# An antibody Fv against a bacterial KTSC domain-containing protein

The target is a KTSC domain-containing protein from Bacteria.

Target sequence: MNREYVNSKMIKSIGYHQATSTLEIEFNSGAVWQYFDFPESCWYDFKGAESHGKFFHSSIKGQYVESHVG

Starting design, heavy chain then light chain, each numbered sequentially: VH: QVQLVQSGAEVKKPGASVKVSCKASGYIFTNYFMHWVRQAPGQGLEWMGTIFPDDGQKNYAQKFQGRVSMTRDTSTSTVYMELSSLRYEDTAVYYCARPYNVRLNPGRYRYAAALDYWGQGTLVTVSS VL: QSVLTQPASVSGSPGQSITISCTGTSSDKVLINSLSWYQQHPGKAPKLMIYEVSKRPSGVSSRFSGSKSGNTASLTISGLQAEDEADYYCFSITRNGQRVFGGGTKLTVL

A model of the two together, with the target as the first chain:
């Protein structure tokens, strides 16, 4: 999955696979997590968010099936 | 009350297409993925794919890639599953199903992978 | 081929406990922690019995419980009753965003 770097104290990079509705986040800790059934419209909101960390806490964390992949 | 009501039984010839509808009520239609699952007579359950009604985004099972098309009409709260190039082995009951919504705290929910609400099923028979 | 393997059938007597297993590829494909169980009586749509391995939705009897060990999830039915005779399916998501049902287990109450 292709990720793009972001400017965040918590998040290093973010990526999205449209055909499977899967969000992937690499955290600055080095952890990589996937989030399933993440709508593409929410991906554009996340990508364009002024604060990726605040968006993650308010709109992603704990709201989707997740898997630690790295 | 959440309800998923499907279109009636269909008989099709090999090579034809079938389009099954699933009308949702009792919840905010655009907030939930809708899944399609089929079951051939005497066989197990088989996941076909899912659609997100808000933007029409789809995720199809690899087995059905190229033969299945899922669409929706938000004005009627209806999803559709169309299966083309029908074969005898496509004879099955086709279900729509919605994900379980886990309550965390007042006003906070998350989606589970589990499917809680199911339509009544639509028998599609492929015969010559 | 299903990546979730269930026994084809199990049987038990009224009042006994029985366990149905569902085994998947833990490290590579199946997210065992998201696994759910469904009961299906003939001619009916499936009913969700257990989600996320061990959680019961509202209205499901506490006679039904779920657990996991490694790559294997288990559905346990205690105090077996005649109406528990049905087909049981496990279901989960894979790492590539696909979903998969187990092959199903026919429970016979003798």
């Amino acid at each position: 999955m292709n990720r793009e770097y972001v400017n965040s104290k918590m998040i290093k990079s973010i990526g999205y696979h449209q055909a499977t509705s899967t969000l992937e986040i690499e955290f600055n800790s080095g952890a990589v997590w996937q989030y399933f059934d993440f709508p593409e419209s929410c991906w554009y909101d996340f990508k364009g968010a002024e604060s990726h960390g605040k968006f993650f806490h308010s709109s992603i964390k704990g709201q989707y099936v997740e898997s630690h992949v790295g | 009350q959440v309800q998923l009501v499907q279109s009636g039984a269909e008989v099709k010839k090999p090579g034809a297409s079938v389009k099954v509808s699933c009308k949702a009520s009792g919840y905010i239609f655009t907030n939930y993925f809708m899944h399609w699952v089929r079951q051939a007579p005497g066989q197990g359950l088989e996941w076909m794919g899912t659609i997100f009604p808000d933007d029409g985004q789809k995720n199809y099972a690899q087995k059905f890639q190229g033969r299945v098309s899922m669409t929706r009409d938000t004005s009627t709260s209806t999803v559709y599953m169309e299966l083309s190039s029908l074969r005898y082995e496509d004879t099955a009951v086709y279900y729509c199903a919605r994900p379980y919504n886990v309550r965390l705290n007042p006003g906070r929910y998350r989606y589970a992978a589990a499917l809680d609400y199911w339509g009544q099923g639509t028998l599609v028979t492929v015969s010559s | 081929q299903s990546v979730l393997t269930q026994p084809a059938s199990v049987s038990g007597s009224p009042g006994q406990s029985i366990t149905i297993s569902c085994t998947g590829t833990s490290s590579d494909k199946v997210l065992i922690n998201s696994l759910s169980w469904y009961q299906q009586h003939p001619g009916k749509a499936p009913k969700l019995m257990i989600y996320e391995v061990s959680k019961r939705p509202s209205g499901v009897s506490s006679r039904f419980s779920g657990s996991k060990s490694g790559n294997t999830a288990s559905l346990t039915i205690s105090g077996l009753q005649a109406e528990d005779e049905a087909d049981y399916y496990c279901f989960s998501i894979t790492r590539n965003g696909q979903r998969v049902f187990g092959g199903g287990t026919k429970l016979t109450v003798l």

Nothing here was measured in a lab: the structures are computed, and each effect is called from a structure prediction model's own score for the interface.

## CDR-H1 and CDR-L3 around D37 and F36

Heavy-chain F33→W with light-chain G97→A in the binder: likely a much better binder than the best design so far, which here is the starting design. Both edits are carried forward. F33 sits in CDR-H1 and packs against target D37. W33 keeps that contact, adds packing on target S21 and forms a hydrogen bond to the backbone of D37. In CDR-L3, G97 only grazes target T20 and F36, while A97 packs against both. A plausible reason is that tryptophan offers a larger surface plus a polar N–H, though the two edits are not separated.

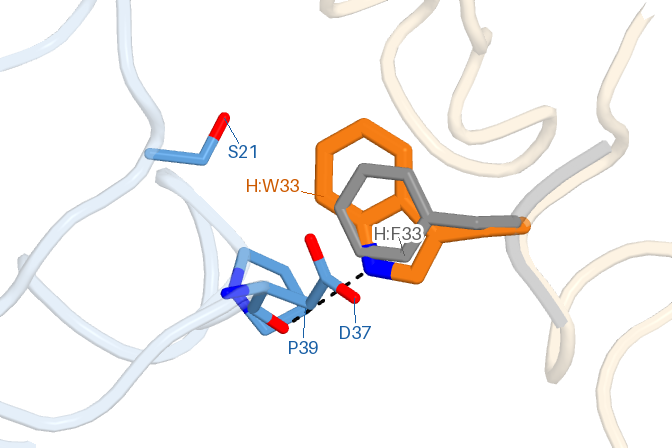
Heavy-chain F33→W, shown with target S21, D37 and P39; the old side chain is gray, the new one orange and the target's residues blue. Only one of the repeated predictions is pictured each time, with dashes for its possible hydrogen bonds; the text follows the consensus of the predictions, so the two can differ.

## CDR-H2 position 57 and its neighbors

Heavy-chain Q57→W and R110→N with light-chain R95→T / the target: strongly unfavorable, as predicted. The best design so far stays unchanged. In CDR-H2, Q57 hydrogen-bonds to target Y16 and S21 and to the backbone of Q18 and E40, and it packs on E40. R110 in CDR-H3 packs on G62 and Q63, and R95 in CDR-L3 makes only light contacts. The model finds no reliable placement for this candidate, so its new contacts can't be read. Tryptophan probably can't replace glutamine's hydrogen bonds, but any of the three edits could be at fault.

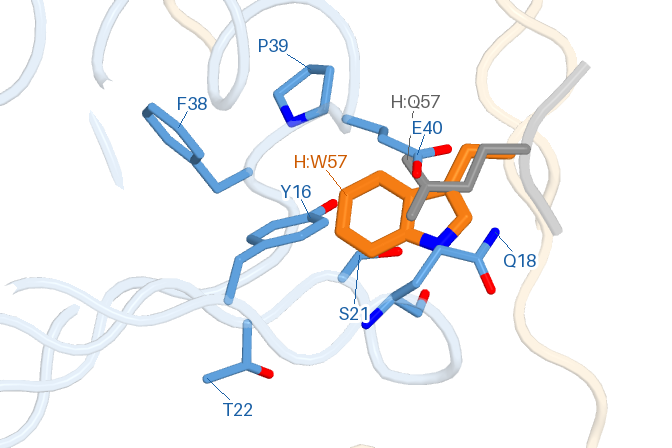
Heavy-chain Q57→W laid onto the earlier design's pose, near target Y16, Q18, S21 and E40.

Variant heavy-chain F52→L, Q57→F and L104→F on the binder; predicted affinity greatly decreased relative to the best design so far, which is kept. F52, in CDR-H2, packs on target P39, and L104, in CDR-H3, lightly touches G62. Q57 again holds the polar contacts described above. The binding pose is again uncertain. Phenylalanine has no side-chain group able to hydrogen-bond as glutamine does, which may contribute, but the candidate doesn't isolate it.

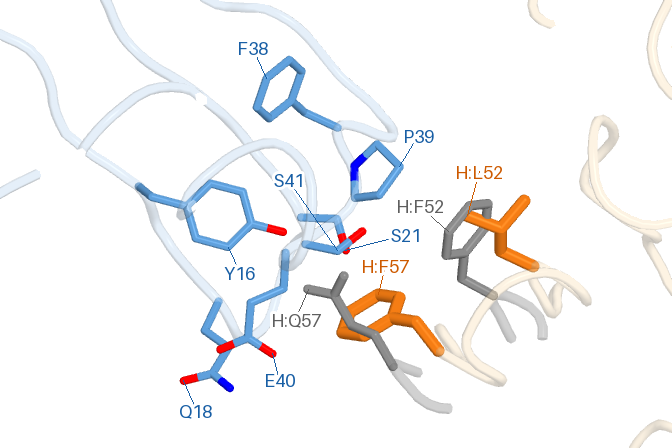
Heavy-chain Q57→F and F52→L, with target Y16, Q18, S21, P39 and E40.

If I had to sum up heavy-chain Q57→Y, Y109→F and Y111→W in a word, it'd be worse, and by a wide margin in the predictions. None of the three is kept. Y109 and Y111 are both in CDR-H3: Y109 brushes target Q63, while Y111 pairs backbone to backbone with Q63 and packs on Y64. The model can't settle the candidate's pose. Tyrosine can hydrogen-bond, so polarity alone may not be enough at position 57; its bulky ring is a poor match for glutamine's slim amide.

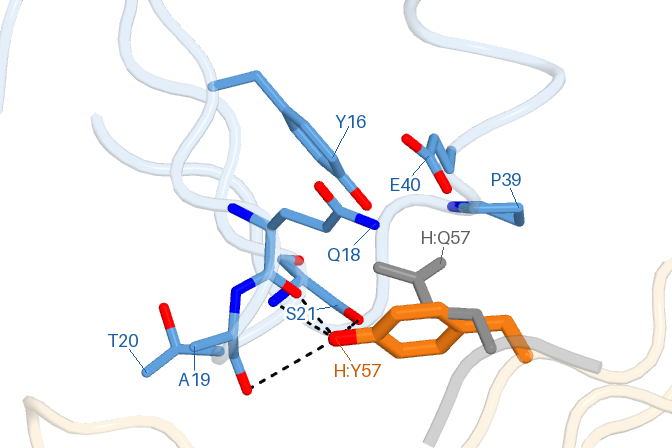
Heavy-chain Q57→Y, with target Y16, Q18, S21 and E40 among the residues drawn.

## CDR-H2 at P39 and CDR-H3 at G62 and Q63

Heavy-chain F52→V with Y109→H in the binder: likely a far poorer binder than the best design so far, so neither edit is carried forward. F52 lies against target P39, whereas Y109 has only slight contact with Q63. The modelled complex has no dependable pose. Valine is smaller than phenylalanine and lacks its ring, so it probably covers P39 less well. The histidine change comes along with it, however, and its share is unknown.

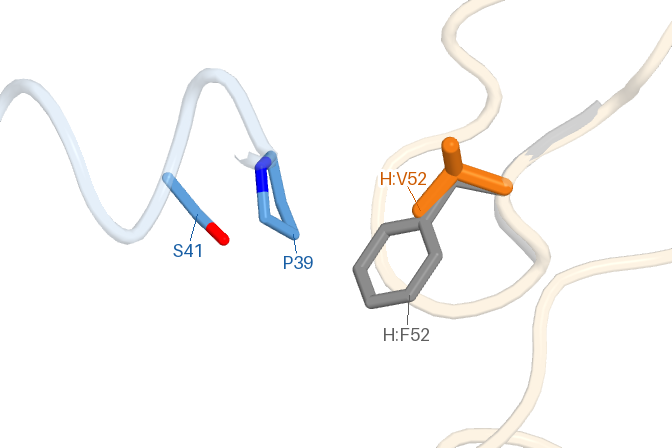
Heavy-chain F52→V laid onto the earlier design's pose, beside target P39 and S41.

Heavy-chain R108→L with R110→N / the target: unfavorable, by prediction. The best design so far remains in place. In CDR-H3, R108 hydrogen-bonds to the backbone of target H57 and K61; L108 merely grazes S58 and Q63. R110 packs on G62 and Q63, but N110 makes only light contact with Q63 and Y64. The likely cost is the loss of two long side chains that can both reach and hydrogen-bond, though the candidate can't say which matters more.

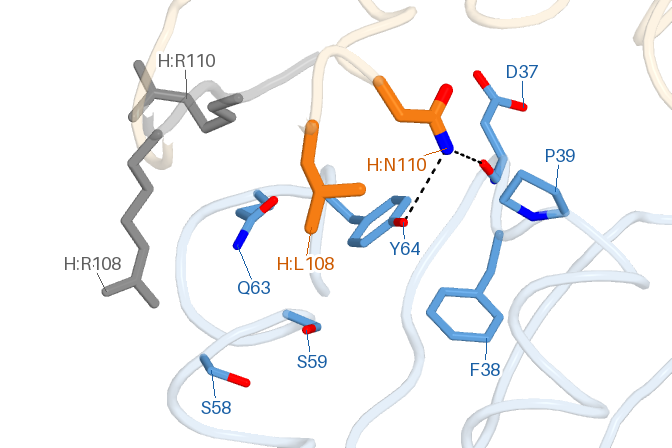
Heavy-chain R110→N and R108→L, with the old binder laid onto the new pose, near target S58, Q63 and Y64.

## CDR-H2, CDR-H3 and the light chain together

Variant heavy-chain F52→V and Q57→H with light-chain L31→Y on the binder; predicted affinity far decreased relative to the best design so far, which doesn't change. F52 contacts target P39, Q57 carries its hydrogen-bond network, and L31, in CDR-L1, packs on F36 and S67. No trustworthy pose emerges for the candidate. Histidine is polar but differs from glutamine in shape, which may disturb the network; the other two edits remain possible causes.

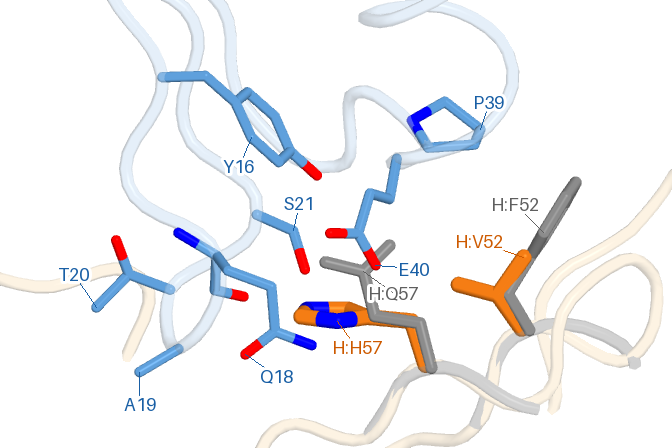
Heavy-chain Q57→H and F52→V laid onto the earlier design's pose, near target Y16, Q18, S21, P39 and E40.

If I had to sum up heavy-chain D55→N and R108→K with light-chain I93→L in a word, it'd be better, according to the prediction. All three edits join the best design so far. D55, in CDR-H2, places a negative charge near target E40; N55 is neutral and lightly touches E40 and S41. K108 loses the arginine's backbone hydrogen bonds and only skims H57, S58 and Q63. In CDR-L3, L93 keeps the packing on F36 and adds V65. Relief of the charge repulsion is a reasonable explanation, but the gain belongs to the trio.

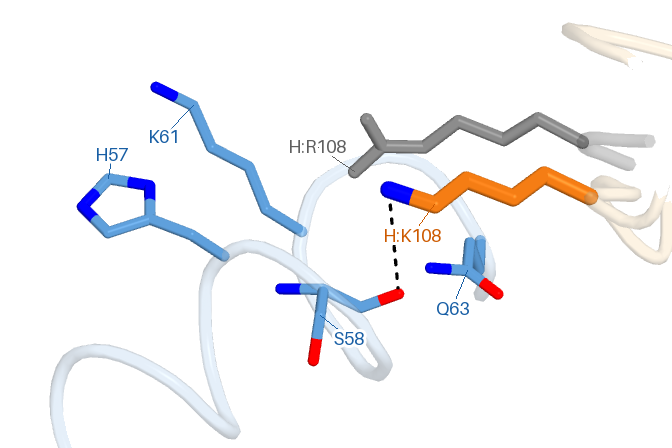
Heavy-chain R108→K, with target H57, S58, K61 and Q63.

Heavy-chain F52→L and D54→P with light-chain A97→V in the binder: likely a much poorer binder than the best design so far, and all three are dropped. L52 still packs on target P39, and V97 still packs on T20 and F36. P54, in CDR-H2, loses D54's slight touch on S41, and Q57 loses its hydrogen bond to the backbone of Q18. These modest changes don't account for so large a predicted drop.

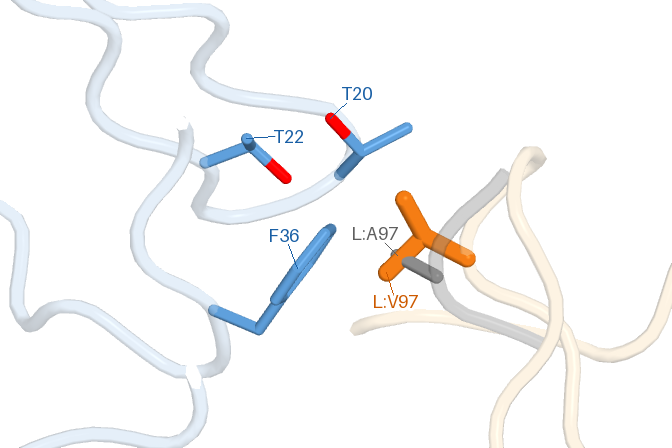
Light-chain A97→V, with target T20, T22 and F36.

## The edges of CDR-H1, CDR-H2 and CDR-H3

Heavy-chain N31→I, K58→T and A112→I / the target: no effect, as predicted. The best design so far is retained. N31, in CDR-H1, has no steady target contact before or after. K58, in CDR-H2, brushes target A19, as T58 does. A112, in CDR-H3, loses a faint touch on V65, while Q57 gains packing on E40. The edits probably matter little because these side chains sit at the margin of the interface.

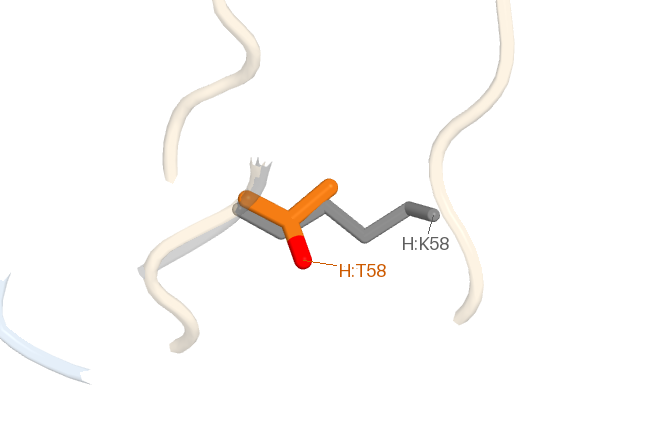
Heavy-chain K58→T, with no target residue close enough to be drawn.

## CDR-L1 and CDR-L3 against F36 and S67

Variant heavy-chain Y109→L with light-chain L31→D on the binder; predicted affinity strongly decreased relative to the best design so far, which stands. L109 touches target Q63 as lightly as Y109 did. L31 packs on F36 and S67, whereas D31 only grazes E66 and S67. Elsewhere, R110 loses its packing on G62, L93 its packing on V65 and R95 its hydrogen bond to S67. An acidic side chain is a likely misfit here, close to the like-charged E66 and in place of greasy contact with F36.

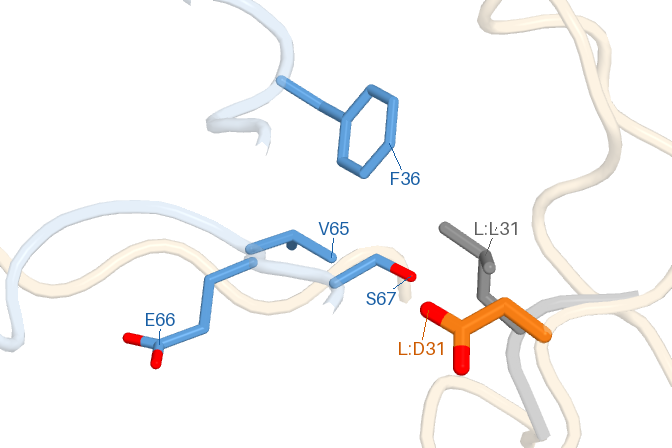
Light-chain L31→D, with target F36, V65, E66 and S67.

If I had to sum up heavy-chain F52→L and Y111→H with light-chain R95→N in a word, it'd be neutral, in the model's estimate. None is carried forward. L52 keeps its packing on target P39. H111 loses the backbone pairing with Q63, N95 loses the hydrogen bond to S67, and Q57 loses the one to the backbone of Q18. The contacts alone would suggest a cost, so they don't explain the level result.

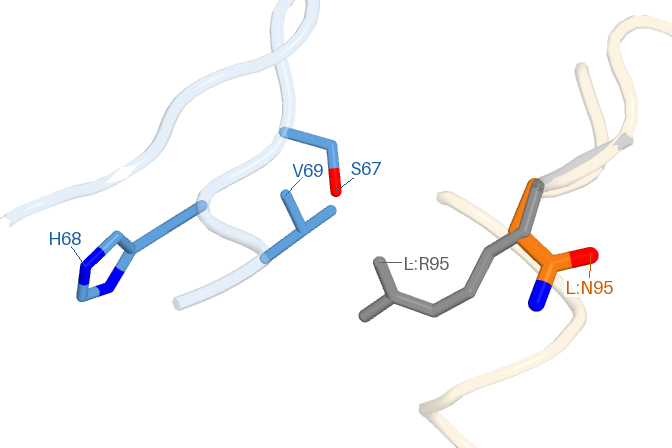
Light-chain R95→N, with target S67, H68 and V69.

## CDR-H3 beside the 57–63 stretch

Heavy-chain K108→R with Y109→R in the binder: likely on par with the best design so far, which is kept. R108 forms a hydrogen bond to the backbone of target K61, where K108 makes only light contacts. R109 grazes Q63, much as Y109 does. Lysine and arginine are both long and positively charged, which may be why swapping them at 108 changes little.

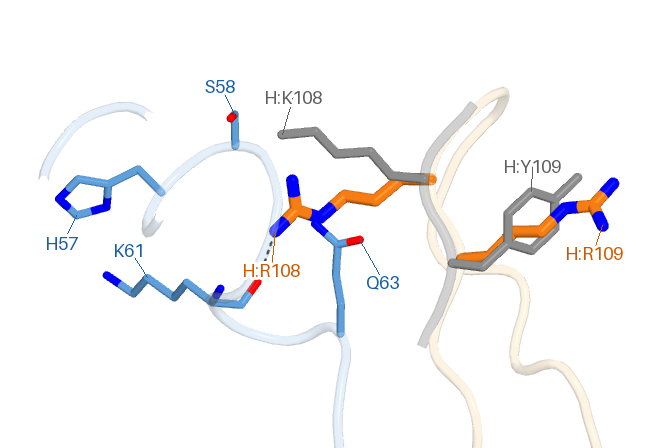
Heavy-chain K108→R and Y109→R, with target H57, S58, K61 and Q63.

## CDR-H3 and CDR-L1 around V65

Heavy-chain Y109→L and A112→I with light-chain S34→L / the target: favorable, by prediction. All three edits enter the best design so far. In CDR-L1, S34 barely meets target V65, while L34 packs on it. L109 and I112 keep only light contacts. Heavy-chain A113 gains packing on V65 and R95 a hydrogen bond to Q34, while L31 loses S67 and L93 loses V65. Greasy leucine probably suits V65 better than polar serine, though the three edits are not tested apart.

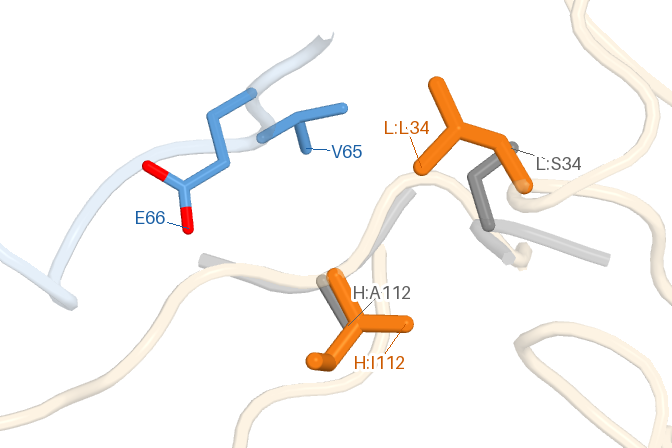
Light-chain S34→L and heavy-chain A112→I, with target V65 and E66.

## CDR-H2 at P39 and CDR-H3 at G62

Variant heavy-chain F52→L with R110→P on the binder; predicted affinity greatly decreased relative to the best design so far, which is left as it was. L52 still packs on target P39. R110 packs on G62 and Q63, but P110 just touches G62. Y111 loses its backbone pairing with Q63, and Q57 and R95 each lose a hydrogen bond, despite new packing on E40 and V69. Short, uncharged proline probably can't replace arginine's reach.

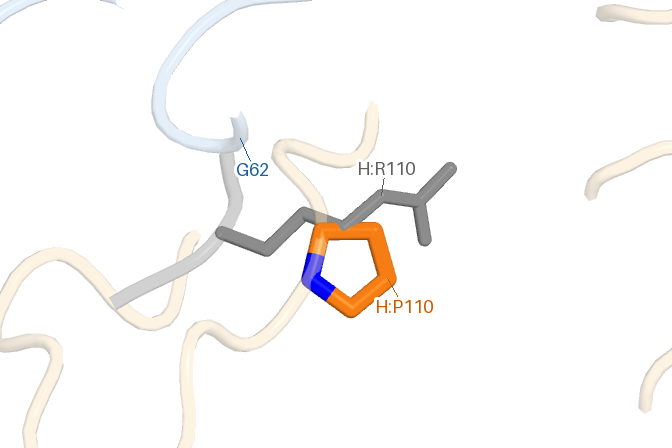
Heavy-chain R110→P, with the old binder laid onto the new pose, near target G62.

## The finished interface

The overall best design combines heavy-chain F33→W, D55→N, R108→K, Y109→L and A112→I with light-chain S34→L, I93→L and G97→A. It is predicted to be far better than the start.

Final design, heavy chain then light chain: VH: QVQLVQSGAEVKKPGASVKVSCKASGYIFTNYWMHWVRQAPGQGLEWMGTIFPDNGQKNYAQKFQGRVSMTRDTSTSTVYMELSSLRYEDTAVYYCARPYNVRLNPGKLRYIAALDYWGQGTLVTVSS VL: QSVLTQPASVSGSPGQSITISCTGTSSDKVLINLLSWYQQHPGKAPKLMIYEVSKRPSGVSSRFSGSKSGNTASLTISGLQAEDEADYYCFSLTRNAQRVFGGGTKLTVL

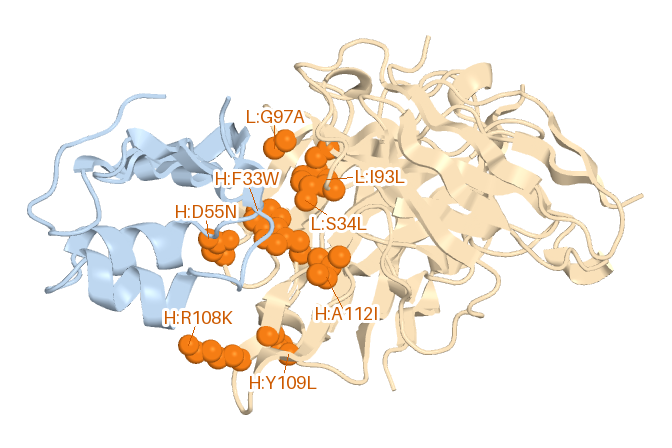
The whole final complex, with the target pale blue, the binder pale orange and the side chains that differ from the start as orange spheres.

## What this target wants from a binder

The predictions favor a large aromatic at heavy-chain 33, where W33 meets target S21 and D37, and glutamine at 57, where it hydrogen-bonds around Y16, Q18, S21 and E40. W, F, Y and H at 57 all appear in candidates that fare far worse, though never alone. Near E40, a neutral side chain at heavy-chain 55 looks safer than an acidic one.

At heavy-chain 110, keep arginine against G62 and Q63; both N and P accompany losses. At 108, a long, positively charged residue is favored, with K and R both workable and L doubtful. At 52, contact with P39 matters: V appears only in failing candidates, while L is tolerated in one combination but not in others. Position 109 is permissive, since L appears in both a strong and a weak candidate.

On the light chain, the predictions favor greasy side chains at 31, 34 and 93, facing F36 and V65, and a small alanine at 97. Avoid an acid at 31, near E66. R95 and R99 add polar contacts to S67 and D37, but R95 may be replaceable, since N95 appears in a candidate that holds level.